Reading a series of antibody variants against a dienelactone hydrolase domain-containing protein

The target is a dienelactone hydrolase domain-containing protein from Verrucomicrobiota: MDLTRIYLTGNSMGGYGSWLWGGNSPEHFAAIAPIVGGIGAGGPKAVTKDLDKWAKNLAKVPVYAFAGAKDKVVPAERSERMVSAIRKAGGKLARIKIYPNEGHGAKRLVISSAEYYEWMFSQKRK

The starting antibody Fv, numbered sequentially along each chain: VH: QITLKESGPTLVKPTQTLTLTCTFSGFSLTDVGTGVSWIRQPPGKALEWLASILYFGDKYNNPSLKSRLTVTKDTSKNQVVLTMTNMDPVDTATYYCARIRRTSLDNLWLDVWGQGTLVTVSS VL: DIQMTQSPSSLSTSVGDRVTITCRASQGISNFLAWYQQKPGKAPKLLIYAANTLHSGVASRFSGSGSGTDFTFTISSLQPEDVATYFCQQGLGGLLTFGQGTKLEIK

Predicted structure:
């Protein structure tokens, strides 16, 4: 097993899990790719009180978030807010892609895109 | 039809605080991917970006001026307000607000501009 | 801080001529560049975004190309109404910078 090539990704609840695990313990991962993920416990629209702590931790690892502009379960704003916080904490490589015509089902476009796999597998833990 | 209009004082004395309001219609700062930027242009000179506010409330200030600048929004009134402290004659410029469009934090452009308001700083 | 350098600073040419303006970024900005036209006494008007995408309602004689650090704006056949100052703009990380402008005149 190459410990420099462990990636964290997931959709919906797994997207939240990616934010949560990466926000607390980024050192294990070469990259983190949350898909339509919320940024807090207690529901899909919840916002963690630990946002600044997560942002500082996530600033240490490559991040590429994915969201749907029409997502009424987990608003795209949640991923945008988190990526913006990561960048302000020094994570200059943190990225987000927002699909203008997609809702909560944006996973289908993400996992079928070459961009998602090419970005992720180009990352190596330092 | 999307419009933006700048309003506020046209004459300000040195050391005073400038407050400008951008009132817009045809879009909302609840729309995903939107924002408003403030840009100024001294007579005959280049455009200089001042500050932006995005639909989710994040703010960005020009680093060379950031201690002087405050940007806020009132989404219910379709307004964005710029405050700039300690005005000086070199700040004499036309001030514009413009709508941000974007696909990411790195890929953004200003698709509709207000007509601008000339602010003169003089005693 | 990303600096945008335009060339030339001014240009005088004839109706029907091809016009080329360049913009160089001090670091890589992918294709995240916009071009604006500003006529005397008017606000800037968006022409092109994402380096090569023509904004709605903009005449097809305007085009853009480039990526990374080097970008080109072209007017294929100059018209009298194209007398203006042209600016490029980048916004990486939400921090916008403009080129210093290129003043275009008809001789």
């Amino acid at each position: 097993m190459d410990l420099t090539r462990i990636y964290l990704t997931g959709n919906s609840m797994g997207g939240y899990g990616s934010w949560l695990w990466g926000g607390n313990s980024p050192e294990h991962f070469a990259a983190i790719a949350p898909i339509v993920g919320g940024i807090g416990a207690g529901g899909p629209k919840a916002v963690t009180k630990d946002l600044d702590k997560w942002a500082k931790n996530l600033a240490k690892v490559p991040v590429y978030a994915f969201a749907g502009a029409k997502d009424k379960v987990v608003p795209a704003e949640r991923s945008e807010r988190m990526v913006s916080a990561i960048r302000k904490a020094g994570g200059k490589l943190a990225r987000i892609k927002i699909y203008p015509n997609e809702g909560h089902g944006a996973k289908r476009l993400v996992i079928s895109s070459a961009e998602y796999y090419e970005w992720m597998f180009s990352q190596k833990r330092k | 039809q999307i419009t933006l209009k700048e309003s506020g004082p046209t004459l300000v004395k040195p050391t005073q605080t400038l407050t400008l309001t951008c009132t817009f219609s045809g879009f909302s700062l609840t729309d995903v991917g939107t924002g408003v930027s403030w840009i100024r242009q001294p007579p005959g000179k280049a455009l200089e970006w001042l500050a932006s506010i995005l639909y989710f409330g994040d703010k960005y200030n020009n680093p060379s001026l950031k201690s002087r600048l405050t940007v806020t929004k009132d989404t219910s009134k379709n307004q964005v307000v710029l405050t700039m402290t300690n005005m000086d004659p070199v700040d004499t410029a036309t001030y514009y607000c413009a709508r941000i469009r974007r696909t990411s934090l790195d890929n953004l452009w200003l698709d509709v501009w207000g007509q601008g308001t000339l602010v003169t700083v003089s005693s | 801080d990303i600096q945008m350098t335009q060339s030339p600073s001014s240009l005088s040419t004839s109706v029907g001529d091809r016009v080329t303006i360049t913009c160089r970024a001090s670091q890589g900005i992918s294709n995240f560049l916009a071009w604006y036209q500003q006529k005397p006494g008017k606000a800037p008007k968006l022409l092109i975004y994402a380096a090569n995408t023509l904004h709605s309602g903009v005449a097809s004689r305007f085009s853009g190309s480039g990526s990374g650090t080097d970008f080109t704006f072209t007017i294929s056949s100059l018209q009298p109404e194209d007398v203006a100052t042209y600016f490029c703009q980048q916004g990486l990380g939400g921090l916008l910078t403009f080129g210093q402008g290129t003043k275009l005149e008809i001789k």

Every structure and outcome here is a computed prediction, and none has been measured.

What happens with VH Y55N + Y60Q? VH Tyr55 lies against target Glu77 and Glu80 and hydrogen-bonds to the latter, while VH Tyr60 hydrogen-bonds to target Ser84 and touches Lys88. The variant ranks lower, so the start remains the parent sequence. It cannot be placed reliably on the target, which leaves the cause open.

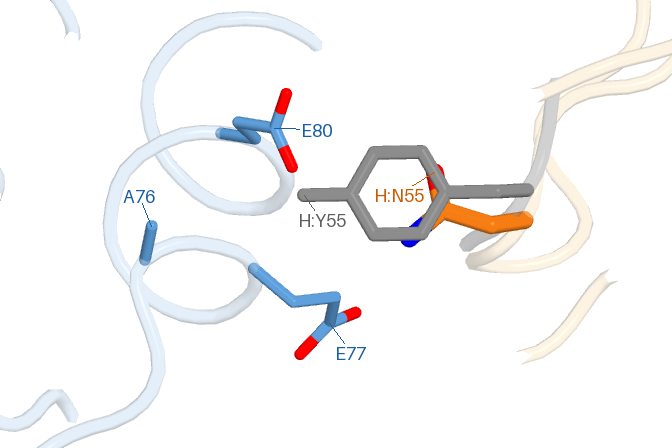
VH Y55N, with the old side chain gray, the new one orange, and target Ala76, Glu77 and Glu80 blue. Here and below, any dashes link polar atoms that lie close in one sampled model; the text follows the consensus of the predictions, so the two can differ.

How about VH Y55R + S104F? This puts a positive charge where VH Tyr55 meets the two target glutamates, and a ring where VH Ser104 grazes target Ile96. The predicted loss is large, and no dependable binding geometry emerges. Offering an opposite charge is apparently no guarantee, though either mutation could be responsible.

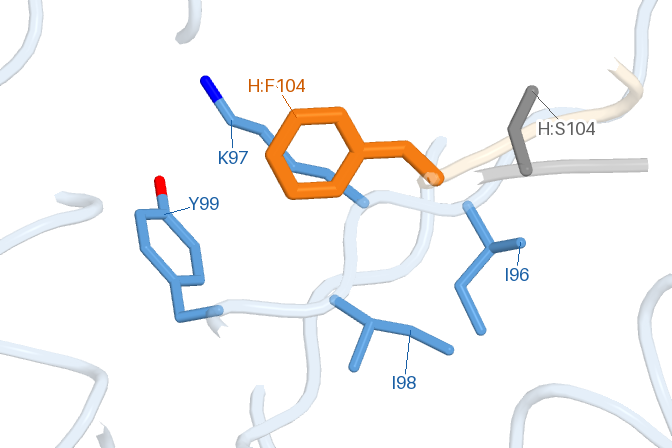
VH S104F, overlaid on the parent's pose, near target Ile96, Lys97, Ile98 and Tyr99.

What would you expect from VH D58G + VL G91S? VH Asp58 has a hydrogen bond to target Ser84 and a salt bridge to Lys88, while VL Gly91 makes no lasting contact. The pair is predicted to bind more tightly and becomes the parent sequence. Neither new residue holds the target steadily, although VH Val32 now reaches target Ile98. The contacts do not readily explain the gain.

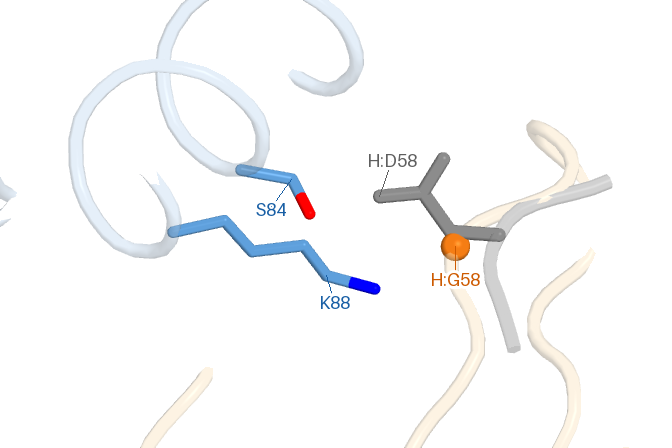
VH D58G beside target Ser84 and Lys88.

Where does VH Y55L + F56N land? Both original rings rest on target Glu77 and Glu80, and VH Phe56 also covers target Arg81 and Ser84. It ranks far lower, with no trustworthy placement. Broad, flat rings probably cover this helix in a way that smaller side chains cannot.

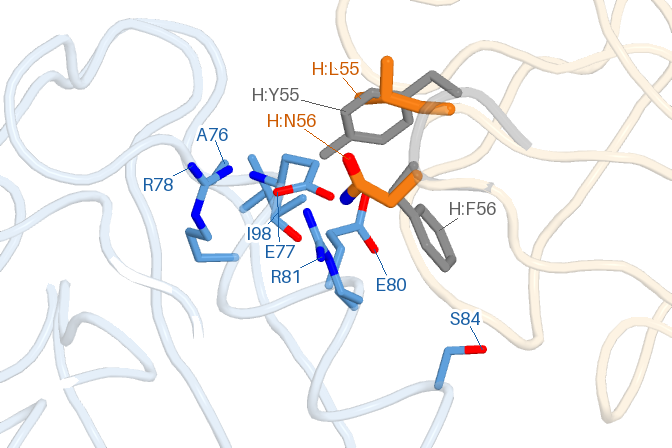
VH Y55L + F56N, overlaid on the parent's pose, near target Glu77, Glu80, Arg81 and Ser84.

What does VH R102Y do, given that this CDR-H3 arginine forms a salt bridge with target Glu80? It brings a large predicted gain and is carried forward. VH Tyr102 hydrogen-bonds to target Glu80 and lies against both Glu80 and Ile98. Nearby, VH Thr103 pairs backbone to backbone with target Ile98, VH Leu105 meets target Val83, and VH Tyr55 bonds to the backbone of target Glu77, while VH Val32, Lys59 and Tyr60 give up contacts. The likely advantage is that tyrosine keeps a polar link to the acid while adding a ring for the nonpolar isoleucine.

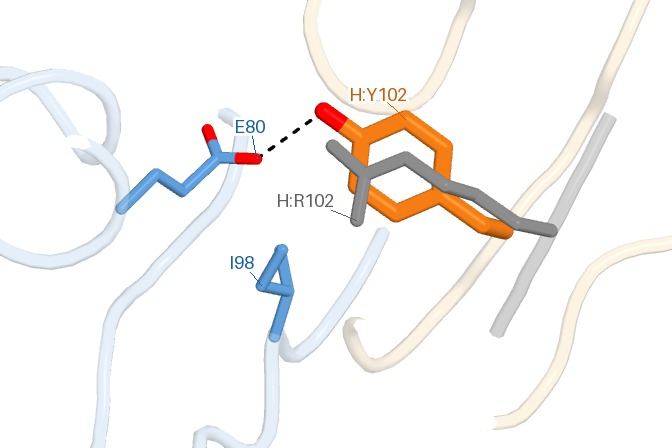
VH R102Y with target Glu80 and Ile98.

How does VH Y60F + S104R fare? By now VH Tyr60 has no stable contact, and VH Ser104 only brushes target Ile96. The variant is predicted to bind more weakly. VH Phe60 stays unengaged, while VH Arg104 hydrogen-bonds to target Tyr64 and forms a salt bridge with Glu115. However, it also presses against the positive target Lys97, and VH Leu105 loses a backbone hydrogen bond with target Arg87. Those costs may outweigh the new bonds.

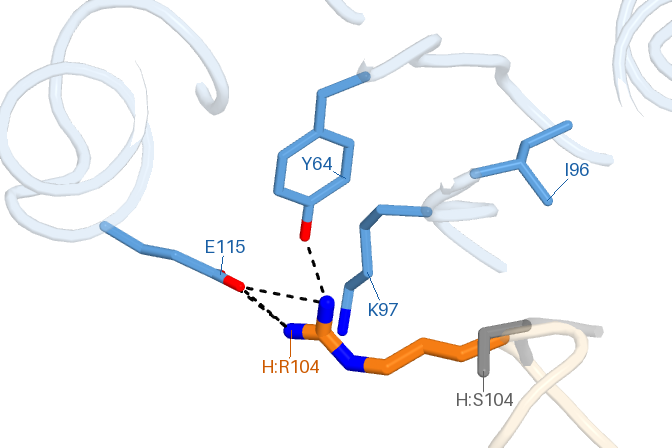
VH S104R among target Tyr64, Ile96, Lys97 and Glu115.

What if both tyrosines that hydrogen-bond to target Glu80 become lysines, as in VH Y55K + Y102K? This is predicted to destabilize the complex greatly, and the docking becomes uncertain. A flexible amine can pair with an acid, but presumably cannot replace the packing of a ring.

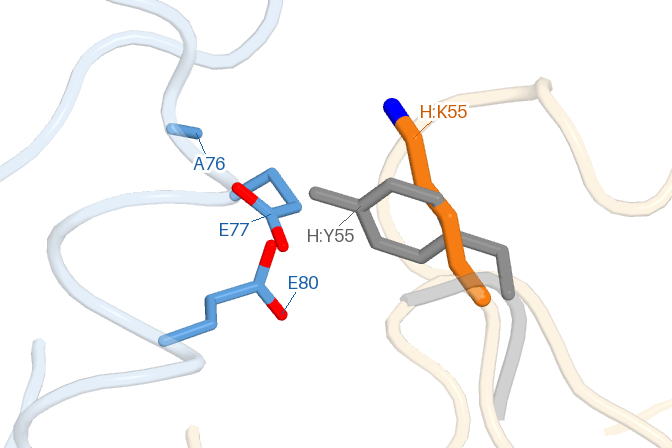
VH Y55K, overlaid on the parent's pose, beside target Ala76, Glu77 and Glu80.

What follows from VH G58A + VL G93L? The VH glycine has no steady partner, and the VL glycine just reaches target Arg87. The round is predicted to be beneficial, and both mutations join the parent sequence. VL Leu93 settles against target Arg87 and VH Ala58 lightly touches target Ser84, though VH Tyr55 loses its bond to the backbone of target Glu77. Added packing or stiffer loops could account for the gain, and neither mutation can take sole credit.

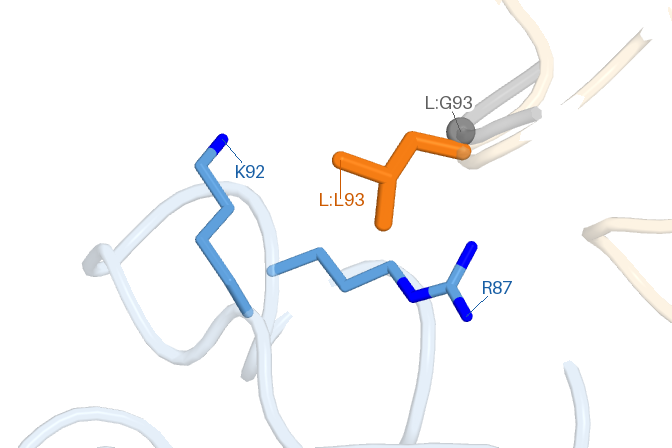
VL G93L near target Arg87 and Lys92.

How would you rank VH Y55R + L105V? VH Tyr55 still sits on the target glutamates, while VH Leu105 contacts target Val83 and Ile96 and has a backbone hydrogen bond with Arg87. The variant is predicted to bind far more weakly, and its position is unresolved. Losing the tyrosine is a plausible cause, given earlier rounds, but the shorter valine may contribute.

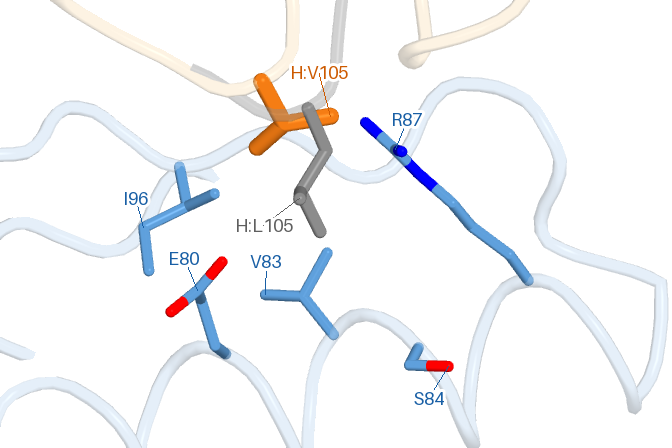
VH L105V near target Val83, Arg87 and Ile96.

And VH Y55H + F56K, which puts a smaller ring and a cation in place of the aromatic pair on the target helix from Glu77 to Ser84? It is predicted to be strongly deleterious. There is no reliable complex to inspect, but the result again suggests that this surface prefers large aromatic side chains.

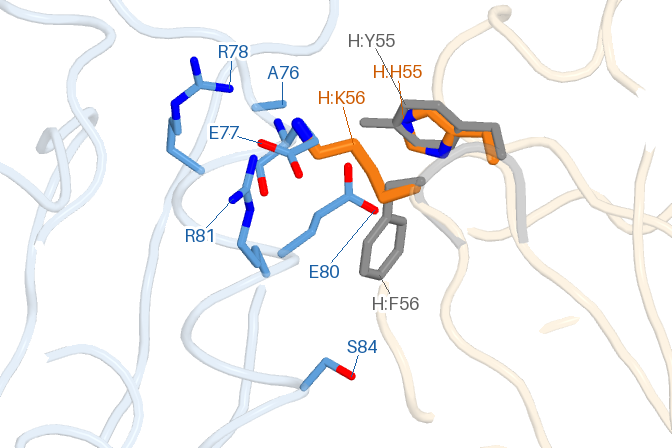
VH Y55H + F56K, overlaid on the parent's pose, near target Glu77, Glu80, Arg81 and Ser84.

What comes of VH T103A + L105N? The threonine bonds through its backbone to target Ile98, and the leucine leans on target Val83 and Ile96. The pair is predicted to be neutral, so the parent sequence stays. VH Ala103 keeps the backbone bond, which needs no threonine side chain. VH Asn105 hydrogen-bonds to the target backbone at Ala94 and Ile96 and lies along Arg95 and Ile96, perhaps offsetting the lost leucine contacts.

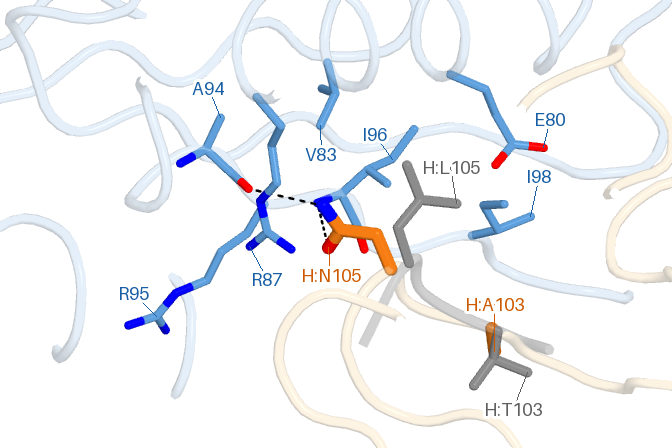
VH T103A + L105N near target Val83, Ala94, Arg95, Ile96 and Ile98.

What about VH F56L alone, which swaps the ring spanning target Glu77, Glu80, Arg81 and Ser84 for another hydrophobic side chain? The result is a large predicted loss. Leucine reaches only the two glutamates, and VH Tyr102 slips off target Ile98. Hydrophobicity alone seems insufficient here without the breadth of the ring.

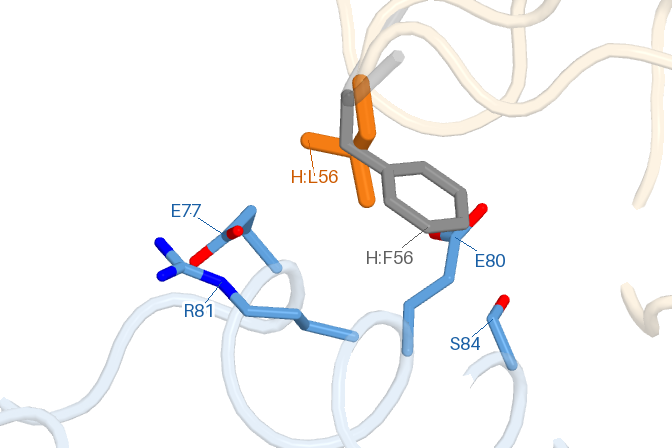
VH F56L with target Glu77, Glu80, Arg81 and Ser84.

What does VH L105N do by itself, replacing the leucine that touches target Val83 and Ile96? It ranks about level with the parent sequence and is not kept. The asparagine again bonds to the backbone of target Ala94 and Ile96, and VL Leu93 picks up target Lys92. This looks like an even trade of nonpolar packing for hydrogen bonds.

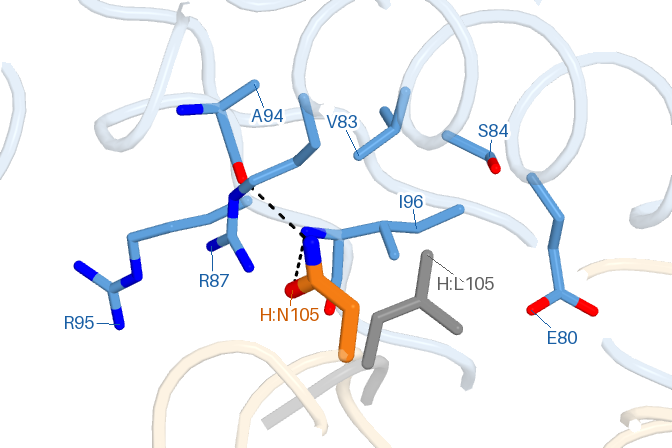
VH L105N near target Val83, Ala94, Arg95 and Ile96.

Where would you place VH F56Y + VL L93G? It adds a hydroxyl to the ring lying on the target helix and removes the leucine resting on target Arg87. It ranks lower. VH Tyr56 still covers target Glu77, Glu80 and Arg81 and now hydrogen-bonds to Ser84, but VL Gly93 hardly reaches target Arg87. The lost packing may be the cost, although the hydroxyl's effect is not isolated.

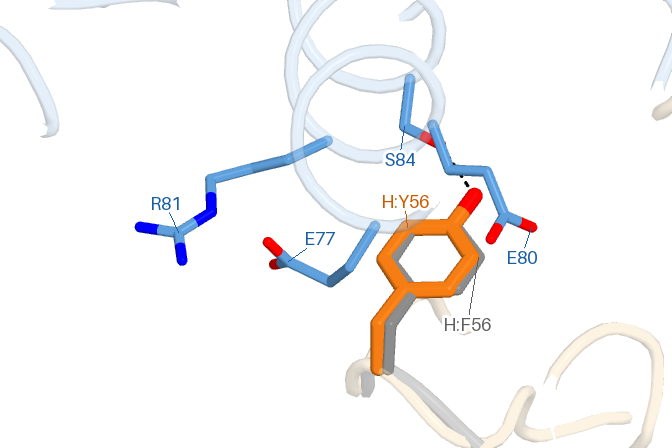
VH F56Y with target Glu77, Glu80, Arg81 and Ser84.

The best design overall carries VH D58A + R102Y and VL G91S + G93L. It has a confidently modelled interface and is predicted to bind far more tightly than the start.

Its sequence is: VH: QITLKESGPTLVKPTQTLTLTCTFSGFSLTDVGTGVSWIRQPPGKALEWLASILYFGAKYNNPSLKSRLTVTKDTSKNQVVLTMTNMDPVDTATYYCARIRYTSLDNLWLDVWGQGTLVTVSS VL: DIQMTQSPSSLSTSVGDRVTITCRASQGISNFLAWYQQKPGKAPKLLIYAANTLHSGVASRFSGSGSGTDFTFTISSLQPEDVATYFCQQSLLGLLTFGQGTKLEIK

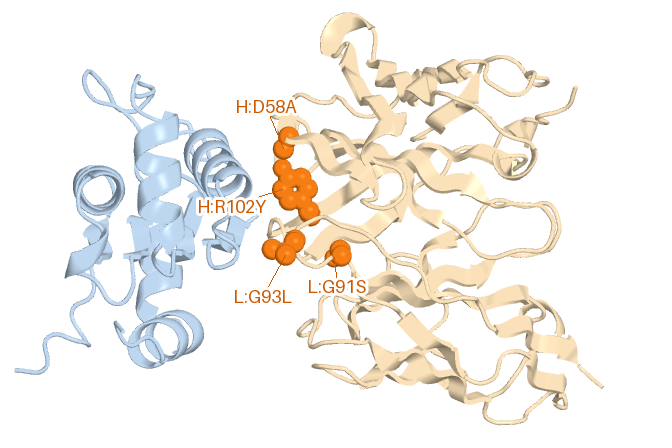
The whole final complex, with the target pale blue, the binder pale orange, and side chains that differ from the start as orange spheres.

So what does this target want from a binder? The predictions favor aromatic rings around target Glu80: VH Tyr55 and Tyr102 to pack and hydrogen-bond, and VH Phe56 to span the helix. Single mutations support the choices at VH 56 and 102, whereas VH Tyr55 is only ever replaced alongside another residue, always with a predicted loss.

They also favor a backbone bond from VH 103 to target Ile98, with threonine or alanine, and either leucine or asparagine at VH 105. In the best model, VH Asp106 forms a salt bridge with target Arg87, VL Leu93 rests on that same arginine, VH Val32 touches target Ala69, and VH 58 is small. The predictions argue against trading the rings for smaller or positively charged side chains, even beside glutamates, and more tentatively against placing a positive charge at VH 104 next to target Lys97.